How does a small protein grip a surface where greasy side chains lie between acidic and basic ones? It has to cover the hydrocarbon without stranding a charge away from water or a partner. That is the problem posed by our target, a siderophore-interacting protein C-terminal domain-containing protein from Thermogemmatispora.

Here is the target sequence: MRCSLCTRAPRPLLSPQRGGRERGGALTLFFGDETALGLGLAFQAAHPQADLFRPVIEVSASEHPDVSTLFPQLTIIPRLDGQPGAAHLHWLEHEQEGINLAEQTFYLVGHAQSIQAIRQVLMQRYHLERQRLKTKPYWADGKRGL

We begin with a helical minibinder of 77 residues: DDDDDEEDLKKLAKLALKYLSKSGSPKKLVEAAKKALDSGSPKSVIKFWKENGKELSEEDKIAVSAIMFALFLKHSS

In silico complex, binder last:
Amino acid sequence: MRCSLCTRAPRPLLSPQRGGRERGGALTLFFGDETALGLGLAFQAAHPQADLFRPVIEVSASEHPDVSTLFPQLTIIPRLDGQPGAAHLHWLEHEQEGINLAEQTFYLVGHAQSIQAIRQVLMQRYHLERQRLKTKPYWADGKRGL
Amino acid sequence: DDDDDEEDLKKLAKLALKYLSKSGSPKKLVEAAKKALDSGSPKSVIKFWKENGKELSEEDKIAVSAIMFALFLKHSS
């Protein structure tokens, strides 16, 4: 009963042995694109418990096989219909089974408009608190970048 | 601002310094990586990795990535 208020849905994560409060092992999900391949890899390597850092990197569908070969330790997902961010939104709907998203930390790195769309879904639909989101736009439609 | 970002940046800086101390000639590769990232173009970044990444060990991929992002994030804030 106690777990019912750490979020709206205090479900066990991928590993129920996290137990609840004393784990200190909340997942860090890193949603990036091509511009963030290196950052995702570096953060994974630097994270004190690398298996608690989950990079999910969107790349163009045509580059997906080559990128997966170059970065076999990263989860590489293909961009859907050329739409930046759509694959991450699909991942939140279908691939995150068993994760209580409100209890996790998210890095959103890459396309500015995609970051804002994903942030809105995480905060509005999944009730993620703002302090759990870290964003870094590298490029945007019609802009030079940062 | 005490947060995990500061600790992560320190870890990345350590990896970057380790790589820069290697013999070899990491400079040209690092400049190419920085240039690709600074372009703000996903296509330029993926081209850099496809042209240069196969020759890098996993440790060196991490170090090059740490160099480019630690410097870039520090200066672009």
């Amino acid at each position: 009963m106690r777990c019912s208020l750490c979020t709206r849905a205090p479900r066990p994560l991928l590993s129920p042995q996290r137990g609840g409060r004393e784990r200190g092992g909340a997942l860090t999900l890193f949603f990036g694109d091509e511009t963030a391949l290196g950052l995702g890899l570096a953060f994974q390597a630097a994270h004190p418990q690398a298996d608690l850092f989950r990079p999910v990197i969107e790349v163009s569908a045509s580059e997906h096989p080559d990128v997966s070969t170059l970065f076999p330790q990263l989860t590489i997902i293909p961009r859907l219909d050329g739409q930046p961010g759509a694959a991450h939104l699909h991942w939140l709907e279908h691939e995150q089974e068993g994760i209580n998203l409100a209890e996790q930390t998210f890095y959103l790195v890459g396309h500015a408009q995609s970051i804002q769309a994903i942030r809105q879904v995480l905060m509005q639909r999944y009730h993620l608190e703002r302090q759990r989101l870290k964003t870094k736009p590298y490029w945007a439609d019609g802009k030079r970048g940062l | 601002d005490d947060d995990d970002d500061e600790e992560d940046l320190k870890k990345l800086a350590k990896l970057a310094l380790k790589y820069l101390s290697k013999s070899g000639s990491p400079k040209k590769l690092v400049e190419a990586a920085k240039k690709a990232l600074d372009s703000g173009s996903p296509k330029s970044v993926i081209k850099f990795w496809k042209e240069n990444g196969k020759e890098l060990s996993e440790e060196d991929k991490i170090a090059v990535s740490a160099i480019m992002f630690a410097l870039f994030l520090k200066h672009s804030s």

All the structures and effects that follow come from a structural model, so they are plausible predictions that no measurement has confirmed. Substitutions are always in the binder, and I mark the target's residues as such. Each mutant is built on the running best, initially the starting design, and compared with it.

## Mutant 1: Lys61Arg/Ser65Asn

We start in helix 4, where Lys61 hydrogen-bonds to the backbone of target Leu70 and Ser65 rests against target Gly38. Enlarging both is expected to reduce affinity sharply. The model finds no reliable placement for this mutant. A residue facing glycine lies close to the target's backbone, so asparagine may lack room, though arginine could also be responsible.

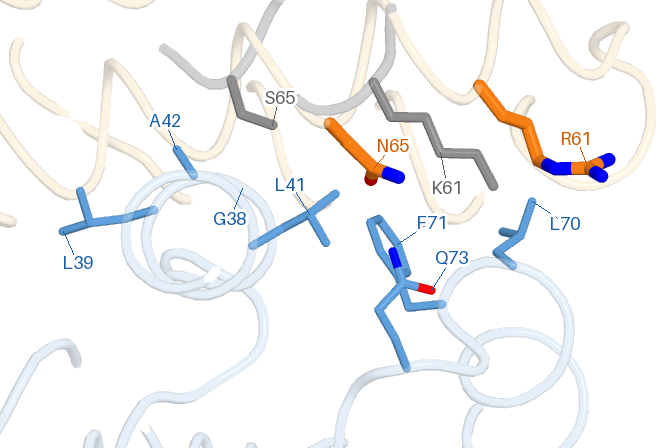
Lys61Arg/Ser65Asn laid onto the earlier pose near target Gly38 and Leu70, with old side chains gray, new ones orange and target residues blue. These views use one predicted model apiece and draw its polar contacts as dashes; the description keeps to bonds found in a majority of the models.

## Mutant 2: Leu12Met/Phe69Tyr

Leu12 in helix 1 touches target Ala42 and Phe43, while Phe69 in helix 4 meets target Leu39 and Tyr138. Predicted affinity stays about the same. Methionine keeps leucine's partners, and tyrosine lies against target Leu39 and Phe43, so these conservative substitutions probably cover the surface about equally well.

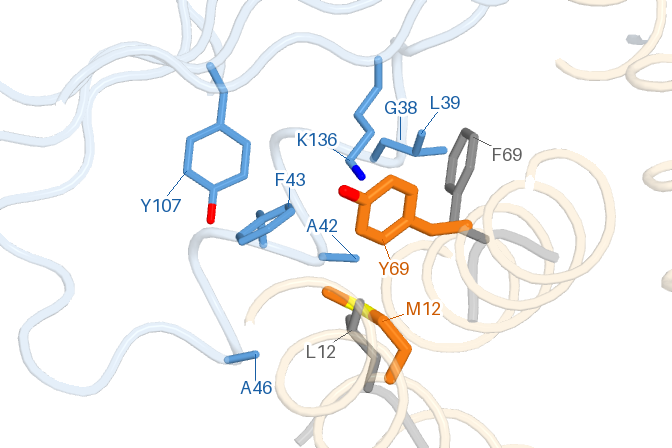
Leu12Met/Phe69Tyr with target Leu39, Ala42 and Phe43.

## Mutant 3: Asp3Glu/Asp5Glu

Next, two acids in helix 1 grow longer. Asp3 has no lasting partner, whereas Asp5 forms a salt bridge with target Lys134. We expect little change in affinity. Glu3 stays free and Glu5 only grazes target Lys134 and Lys136. A new hydrogen bond from Ser65 to the backbone of target Gly38 may offset the lost bridge.

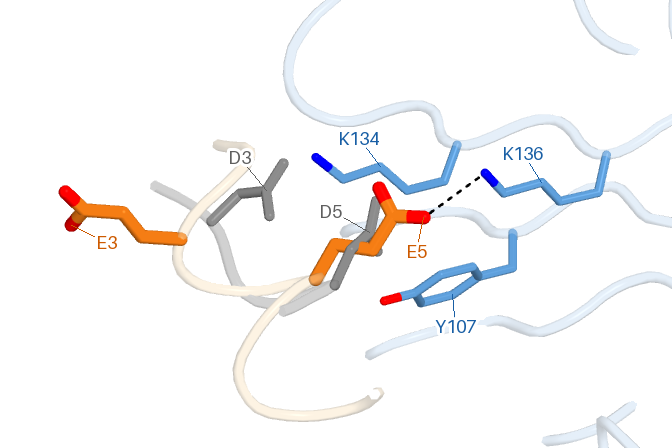
Asp3Glu/Asp5Glu with target Tyr107, Lys134 and Lys136.

## Mutant 4: Gly53Trp/Ile62Val

Gly53 in helix 3 just reaches target Leu70, and Ile62 in helix 4 sits against target Leu41 and Ala45. This pair is expected to reduce affinity greatly, and no dependable complex emerges. Tryptophan may be too bulky for glycine's place, or valine may leave a hydrophobic patch underfilled.

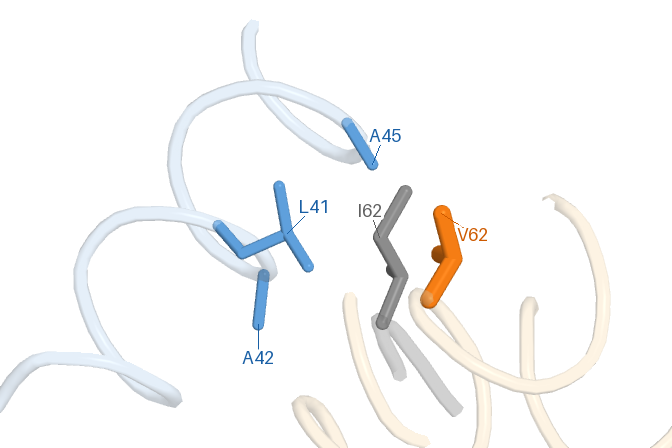
Ile62Val with target Leu41, Ala42 and Ala45.

## Mutant 5: Lys54Val/Ser76Trp

Lys54 in helix 3 brushes target Leu70, and Ser76 in the tail hydrogen-bonds to target Lys136. Affinity is predicted to hold roughly steady. The binder shifts, Val54 keeps the light contact, and Trp76 finds no stable partner, which suggests that the tail's hydrogen bond is dispensable.

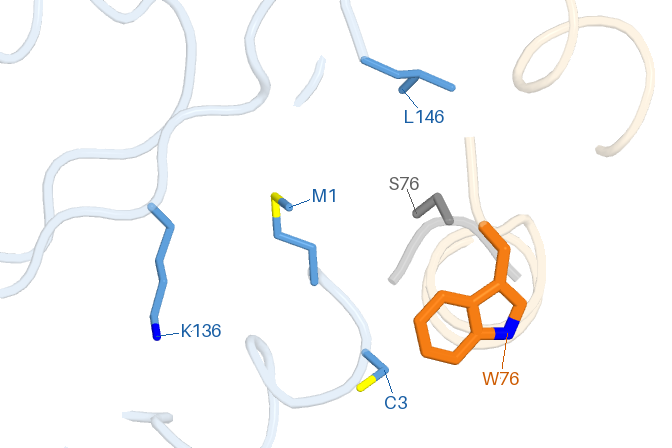
Ser76Trp with target Met1, Cys3, Lys136 and Leu146.

## Mutant 6: Gly53Phe/Ser76Tyr

Aromatic rings now replace both Gly53, at the edge of target Leu70, and Ser76, the partner of target Lys136. Together they are expected to reduce affinity. Neither ring settles on the target. Since the previous mutant loses the same hydrogen bond without evident cost, I suspect bulk at position 53, though that substitution is never tested alone.

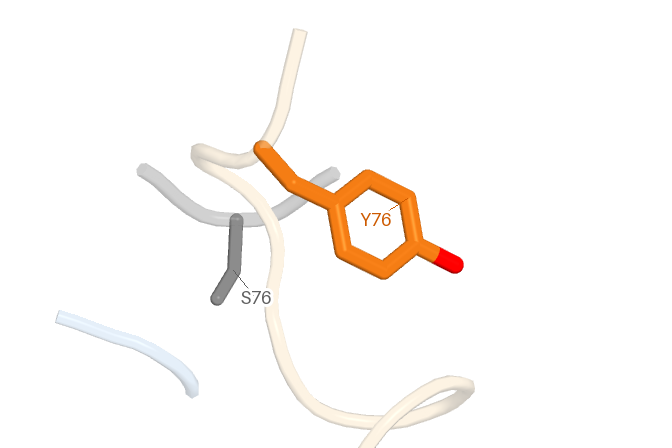
Ser76Tyr, with the old binder laid onto the new pose and no target residue near enough to draw.

## Mutant 7: Lys11Glu/Leu73Val

Neither Lys11 in helix 1 nor Leu73 in helix 4 consistently touches the target. Replacing them leaves expected affinity essentially unchanged. In a shifted pose, Glu11 meets target Leu14 and Arg18, and Val73 skims target Tyr138. These added contacts apparently bring no net benefit.

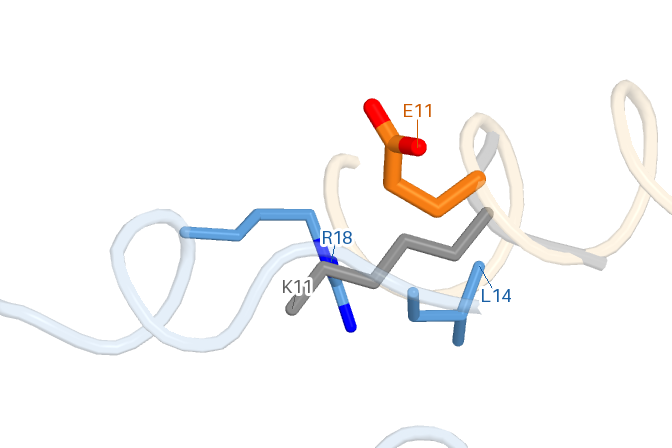
Lys11Glu with target Leu14 and Arg18, the old binder laid onto the new pose.

## Mutant 8: Ile46Leu/Lys50Glu

In helix 3, Ile46 lies against target Glu34 and Glu63, while Lys50 forms salt bridges with target Glu63 and Asp66. Here the substitutions are expected to reduce affinity severely, and the model cannot place the binder with confidence. The likely reason is repulsion, since glutamate brings a negative charge to an already acidic patch.

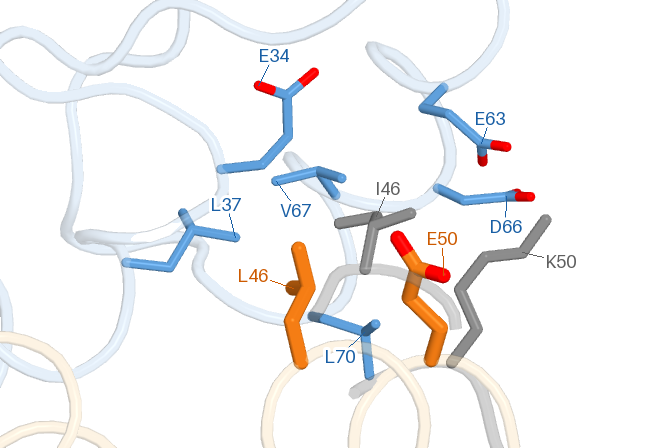
Ile46Leu/Lys50Glu laid onto the earlier pose, with target Glu34, Glu63 and Asp66.

## Mutant 9: Leu12Lys/Ile46Leu

Still in the starting design, Leu12 contacts target Ala42 and Phe43, and Ile46 contacts target Glu34 and Glu63. This combination is expected to enhance affinity, and it becomes the running best.

Lys12 leans on target Phe43, and Leu46 keeps isoleucine's partners. As the binder repositions, Asp5 gains a salt bridge to target Arg130 and a hydrogen bond to the backbone of target Thr135, and Glu6 pairs with target Lys136. Lys50 loses its packing against target Asp66. The new polar contacts may explain the gain, though neither substitution can claim it alone. Leucine's acceptance here also points to Lys50Glu as the previous mutant's problem.

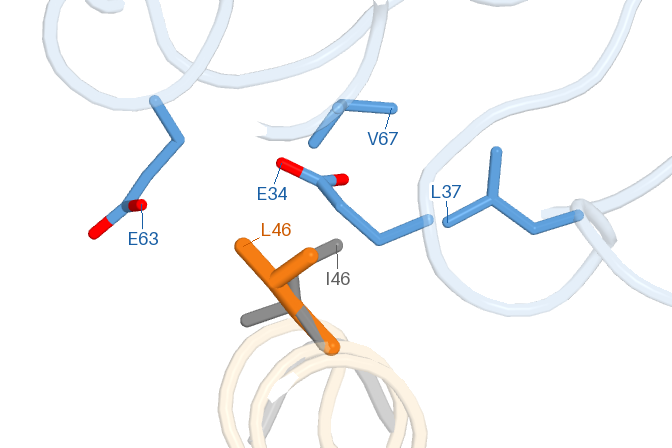
Ile46Leu with target Glu34, Leu37, Glu63 and Val67.

## Mutant 10: Leu9Phe/Ser77Pro

Leu9 in helix 1 rests on target Tyr107 and Lys136, and the terminal Ser77 grazes that same lysine. We expect the pair to enhance affinity, so both are carried forward. Phe9 keeps leucine's partners and adds target Val109, Lys134 and Thr135, while Pro77 makes no lasting contact. The broad ring plausibly covers the target's strands better, although proline's share is not separated.

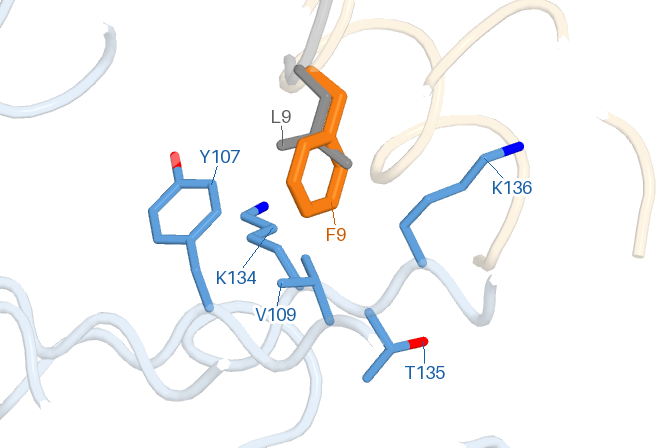
Leu9Phe with target Tyr107, Val109, Lys134, Thr135 and Lys136.

## Mutant 11: Lys61Leu/Ser76Asn

Lys61 donates its hydrogen bond to the backbone of target Leu70, while Ser76 has no steady partner in this running best. The mutant is expected to reduce affinity markedly. Leu61 meets target Leu41 and Phe71, Asn76 meets target Tyr138, and Phe9 reaches target Phe43. Leucine gives up the hydrogen bond, but the contacts do not clearly explain so large a loss.

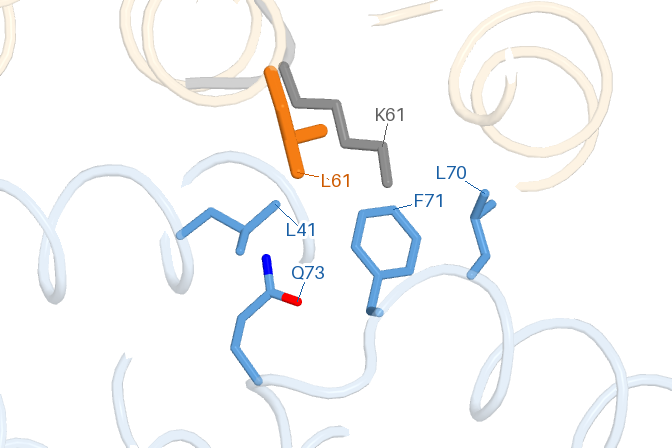
Lys61Leu with target Leu41, Leu70 and Phe71.

## Mutant 12: Ser41Glu/Lys61Leu

Lys61, bonded to target Leu70, now changes alongside Ser41, a loop residue lightly touching target Thr135. Predicted affinity hardly moves, and the running best stands. Glu41 is unengaged and Leu61 contacts target Leu41, while packing elsewhere is both gained and lost. The hydrogen bond from position 61 therefore seems replaceable in at least one setting.

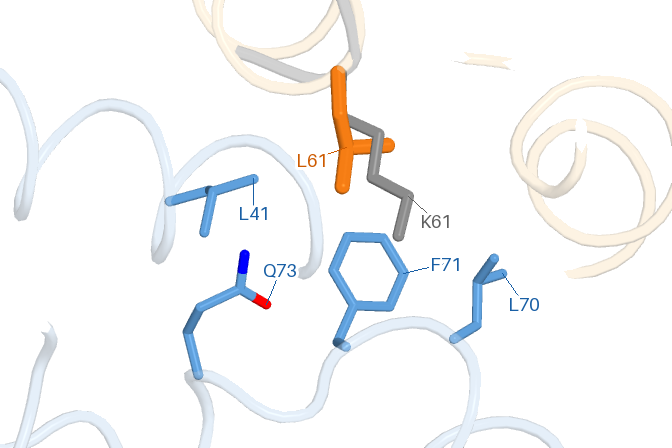
Lys61Leu with target Leu41, Leu70, Phe71 and Gln73.

## Mutant 13: Asp8Val/Val45Leu

Asp8 in helix 1 hydrogen-bonds to target Tyr107 and touches target Lys134, while Val45 in helix 3 fits against target Glu34 and Thr35. Changing both is expected to reduce affinity steeply, leaving no trustworthy pose. Valine cannot supply aspartate's hydrogen bond, and leucine may crowd the target's loop. Either could account for the result.

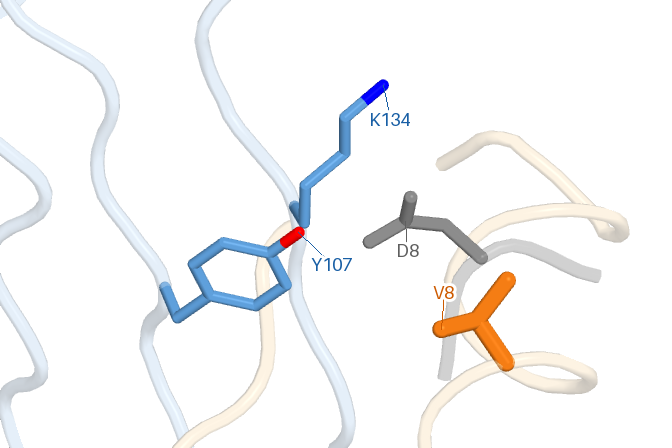
Asp8Val laid onto the earlier pose, with target Tyr107 and Lys134.

## Mutant 14: Pro42Val/Val45Ala

Pro42 and Val45 in helix 3 share target Glu34 and Thr35, and the proline also touches target Trp139. These substitutions are expected to reduce affinity by a wide margin. With no convincing complex to inspect, we can only infer that alanine leaves a gap, or that proline's rigid ring helps shape the start of the helix.

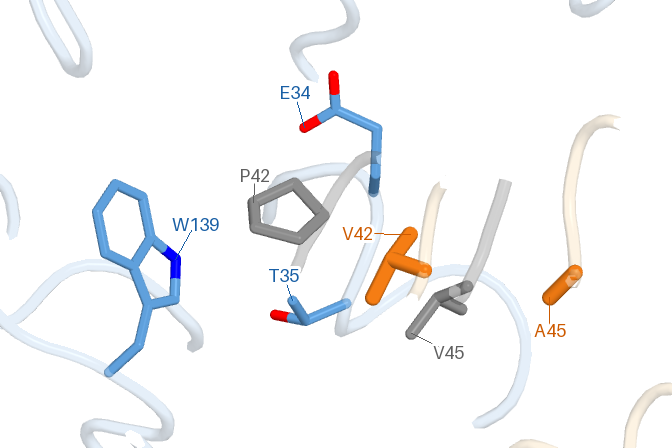
Pro42Val/Val45Ala with target Glu34, Thr35 and Trp139.

## Mutant 15: Lys50Arg/Pro77Leu

Lys50 bridges target Glu63 and Asp66, while Pro77 has no regular partner. No appreciable change in affinity is expected. Arg50 pairs only with target Glu63, Leu77 brushes target Tyr138, and Leu46 loses touch with target Val67. Keeping a positive charge probably matters more here than the exact set of bridges.

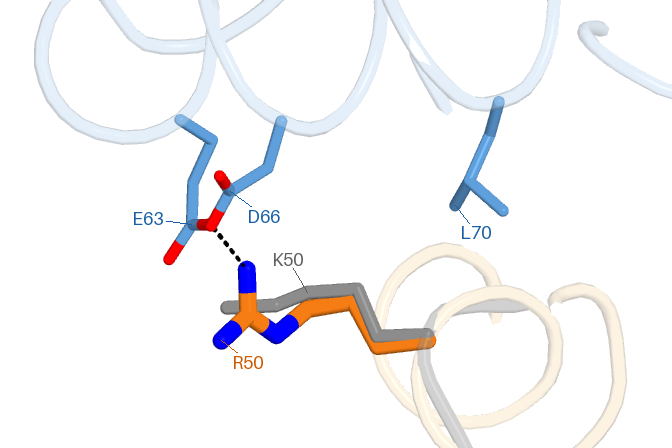
Lys50Arg with target Glu63, Asp66 and Leu70.

## Mutant 16: Lys12Asp/Trp49Val

Lys12 lies along target Phe43 and hydrogen-bonds to target Tyr107, while Trp49 in helix 3 covers target Leu37 and Phe71. Shortening both is expected to reduce affinity drastically, and the binder's placement becomes uncertain. Valine probably cannot fill the indole's space, and aspartate lacks the nonpolar reach that leucine, methionine and lysine all offer at position 12.

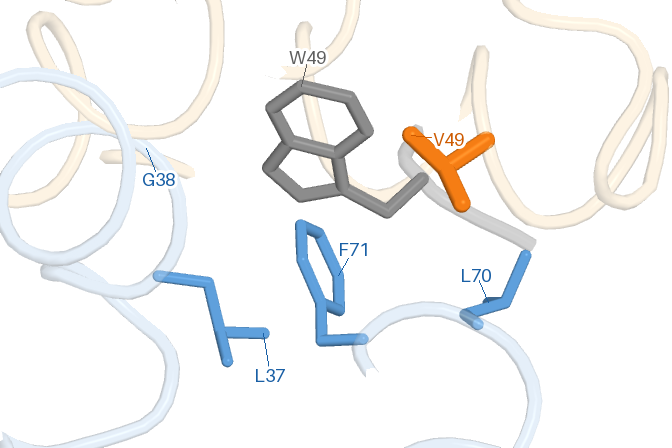
Trp49Val laid onto the earlier pose, with target Leu37, Gly38 and Phe71.

## Mutant 17: Ala33Gly/Phe69His

Ala33 in helix 2 has no persistent target contact, and Phe69 now sits on target Leu39 and Phe43. The mutant is expected to enhance affinity and takes over as the running best.

Gly33 remains unengaged. His69 nestles against target Gly38, Leu39 and Tyr138, hydrogen-bonding to that leucine's backbone and to the tyrosine. Phe9 picks up target Leu39 and Phe43, although hydrogen bonds are lost between Lys12 and target Tyr107 and between the binder's Leu37 backbone and target Tyr138. Histidine's compact, polar ring probably satisfies groups that phenylalanine and tyrosine do not, but glycine may contribute indirectly.

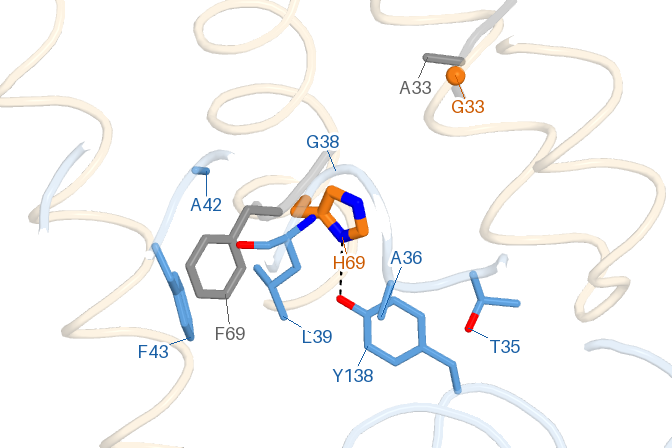
Ala33Gly/Phe69His with target Gly38, Leu39, Phe43 and Tyr138.

## Mutant 18: Ser76Asn/Pro77Gln

In this running best, Ser76 again hydrogen-bonds to target Lys136, and Pro77 skims target Lys136 and Leu146. Expected affinity remains much the same, so neither substitution is kept. Asn76 only grazes the lysine and Gln77 has no steady partner, consistent with a permissive tail. Each substitution of mutant 11 has now been tolerated elsewhere, so that loss may depend on their combination or background.

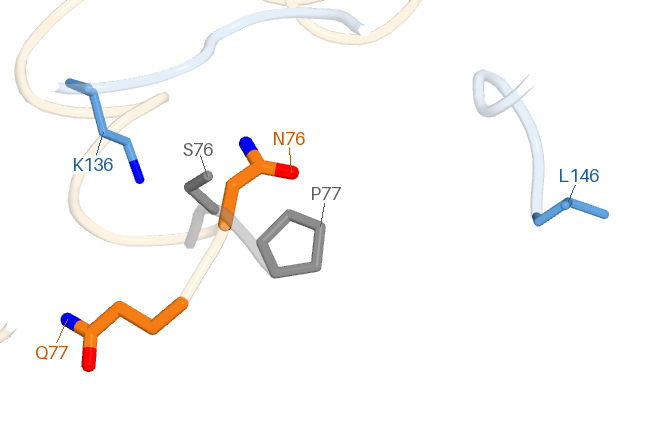
Ser76Asn/Pro77Gln with target Lys136 and Leu146.

## What the target asks of a binder

The overall best is mutant 17, which carries Leu9Phe/Leu12Lys/Ala33Gly/Ile46Leu/Phe69His/Ser77Pro. Together these are expected to enhance affinity greatly over the start, and the interface is modelled with confidence.

Its sequence is: DDDDDEEDFKKKAKLALKYLSKSGSPKKLVEAGKKALDSGSPKSVLKFWKENGKELSEEDKIAVSAIMHALFLKHSP

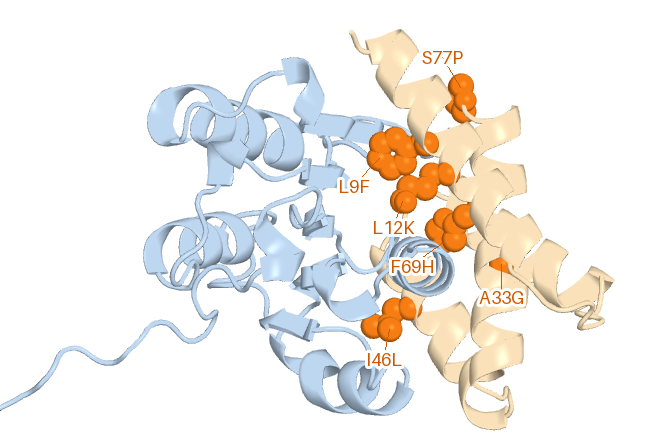
The final complex, with the target pale blue, the binder pale orange and side chains that differ from the start as orange spheres.

So what do the predictions favor, remembering that substitutions always come in pairs? On helix 1, they favor a broad aromatic ring at position 9 over the target's strands and a long side chain at 12 against target Phe43. Acids at 2, 5 and 6 meet the target's basic Arg119, Arg130 and Lys136, and Asp8 hydrogen-bonds to target Tyr107.

On helix 3, they favor Pro42 and Val45 against the target's loop, leucine at 46, tryptophan at 49 over target Phe71, and a positive charge at 50 facing target Glu63 and Asp66. On helix 4, they favor isoleucine at 62, a small residue at 65 opposite target Gly38, and a ring at 69 that can both pack and hydrogen-bond, as histidine does.

The tail seems to offer little. The predictions argue against an acid at 50, bulk at 53 or 65, and trimming the side chains that cover the target's hydrophobic patches.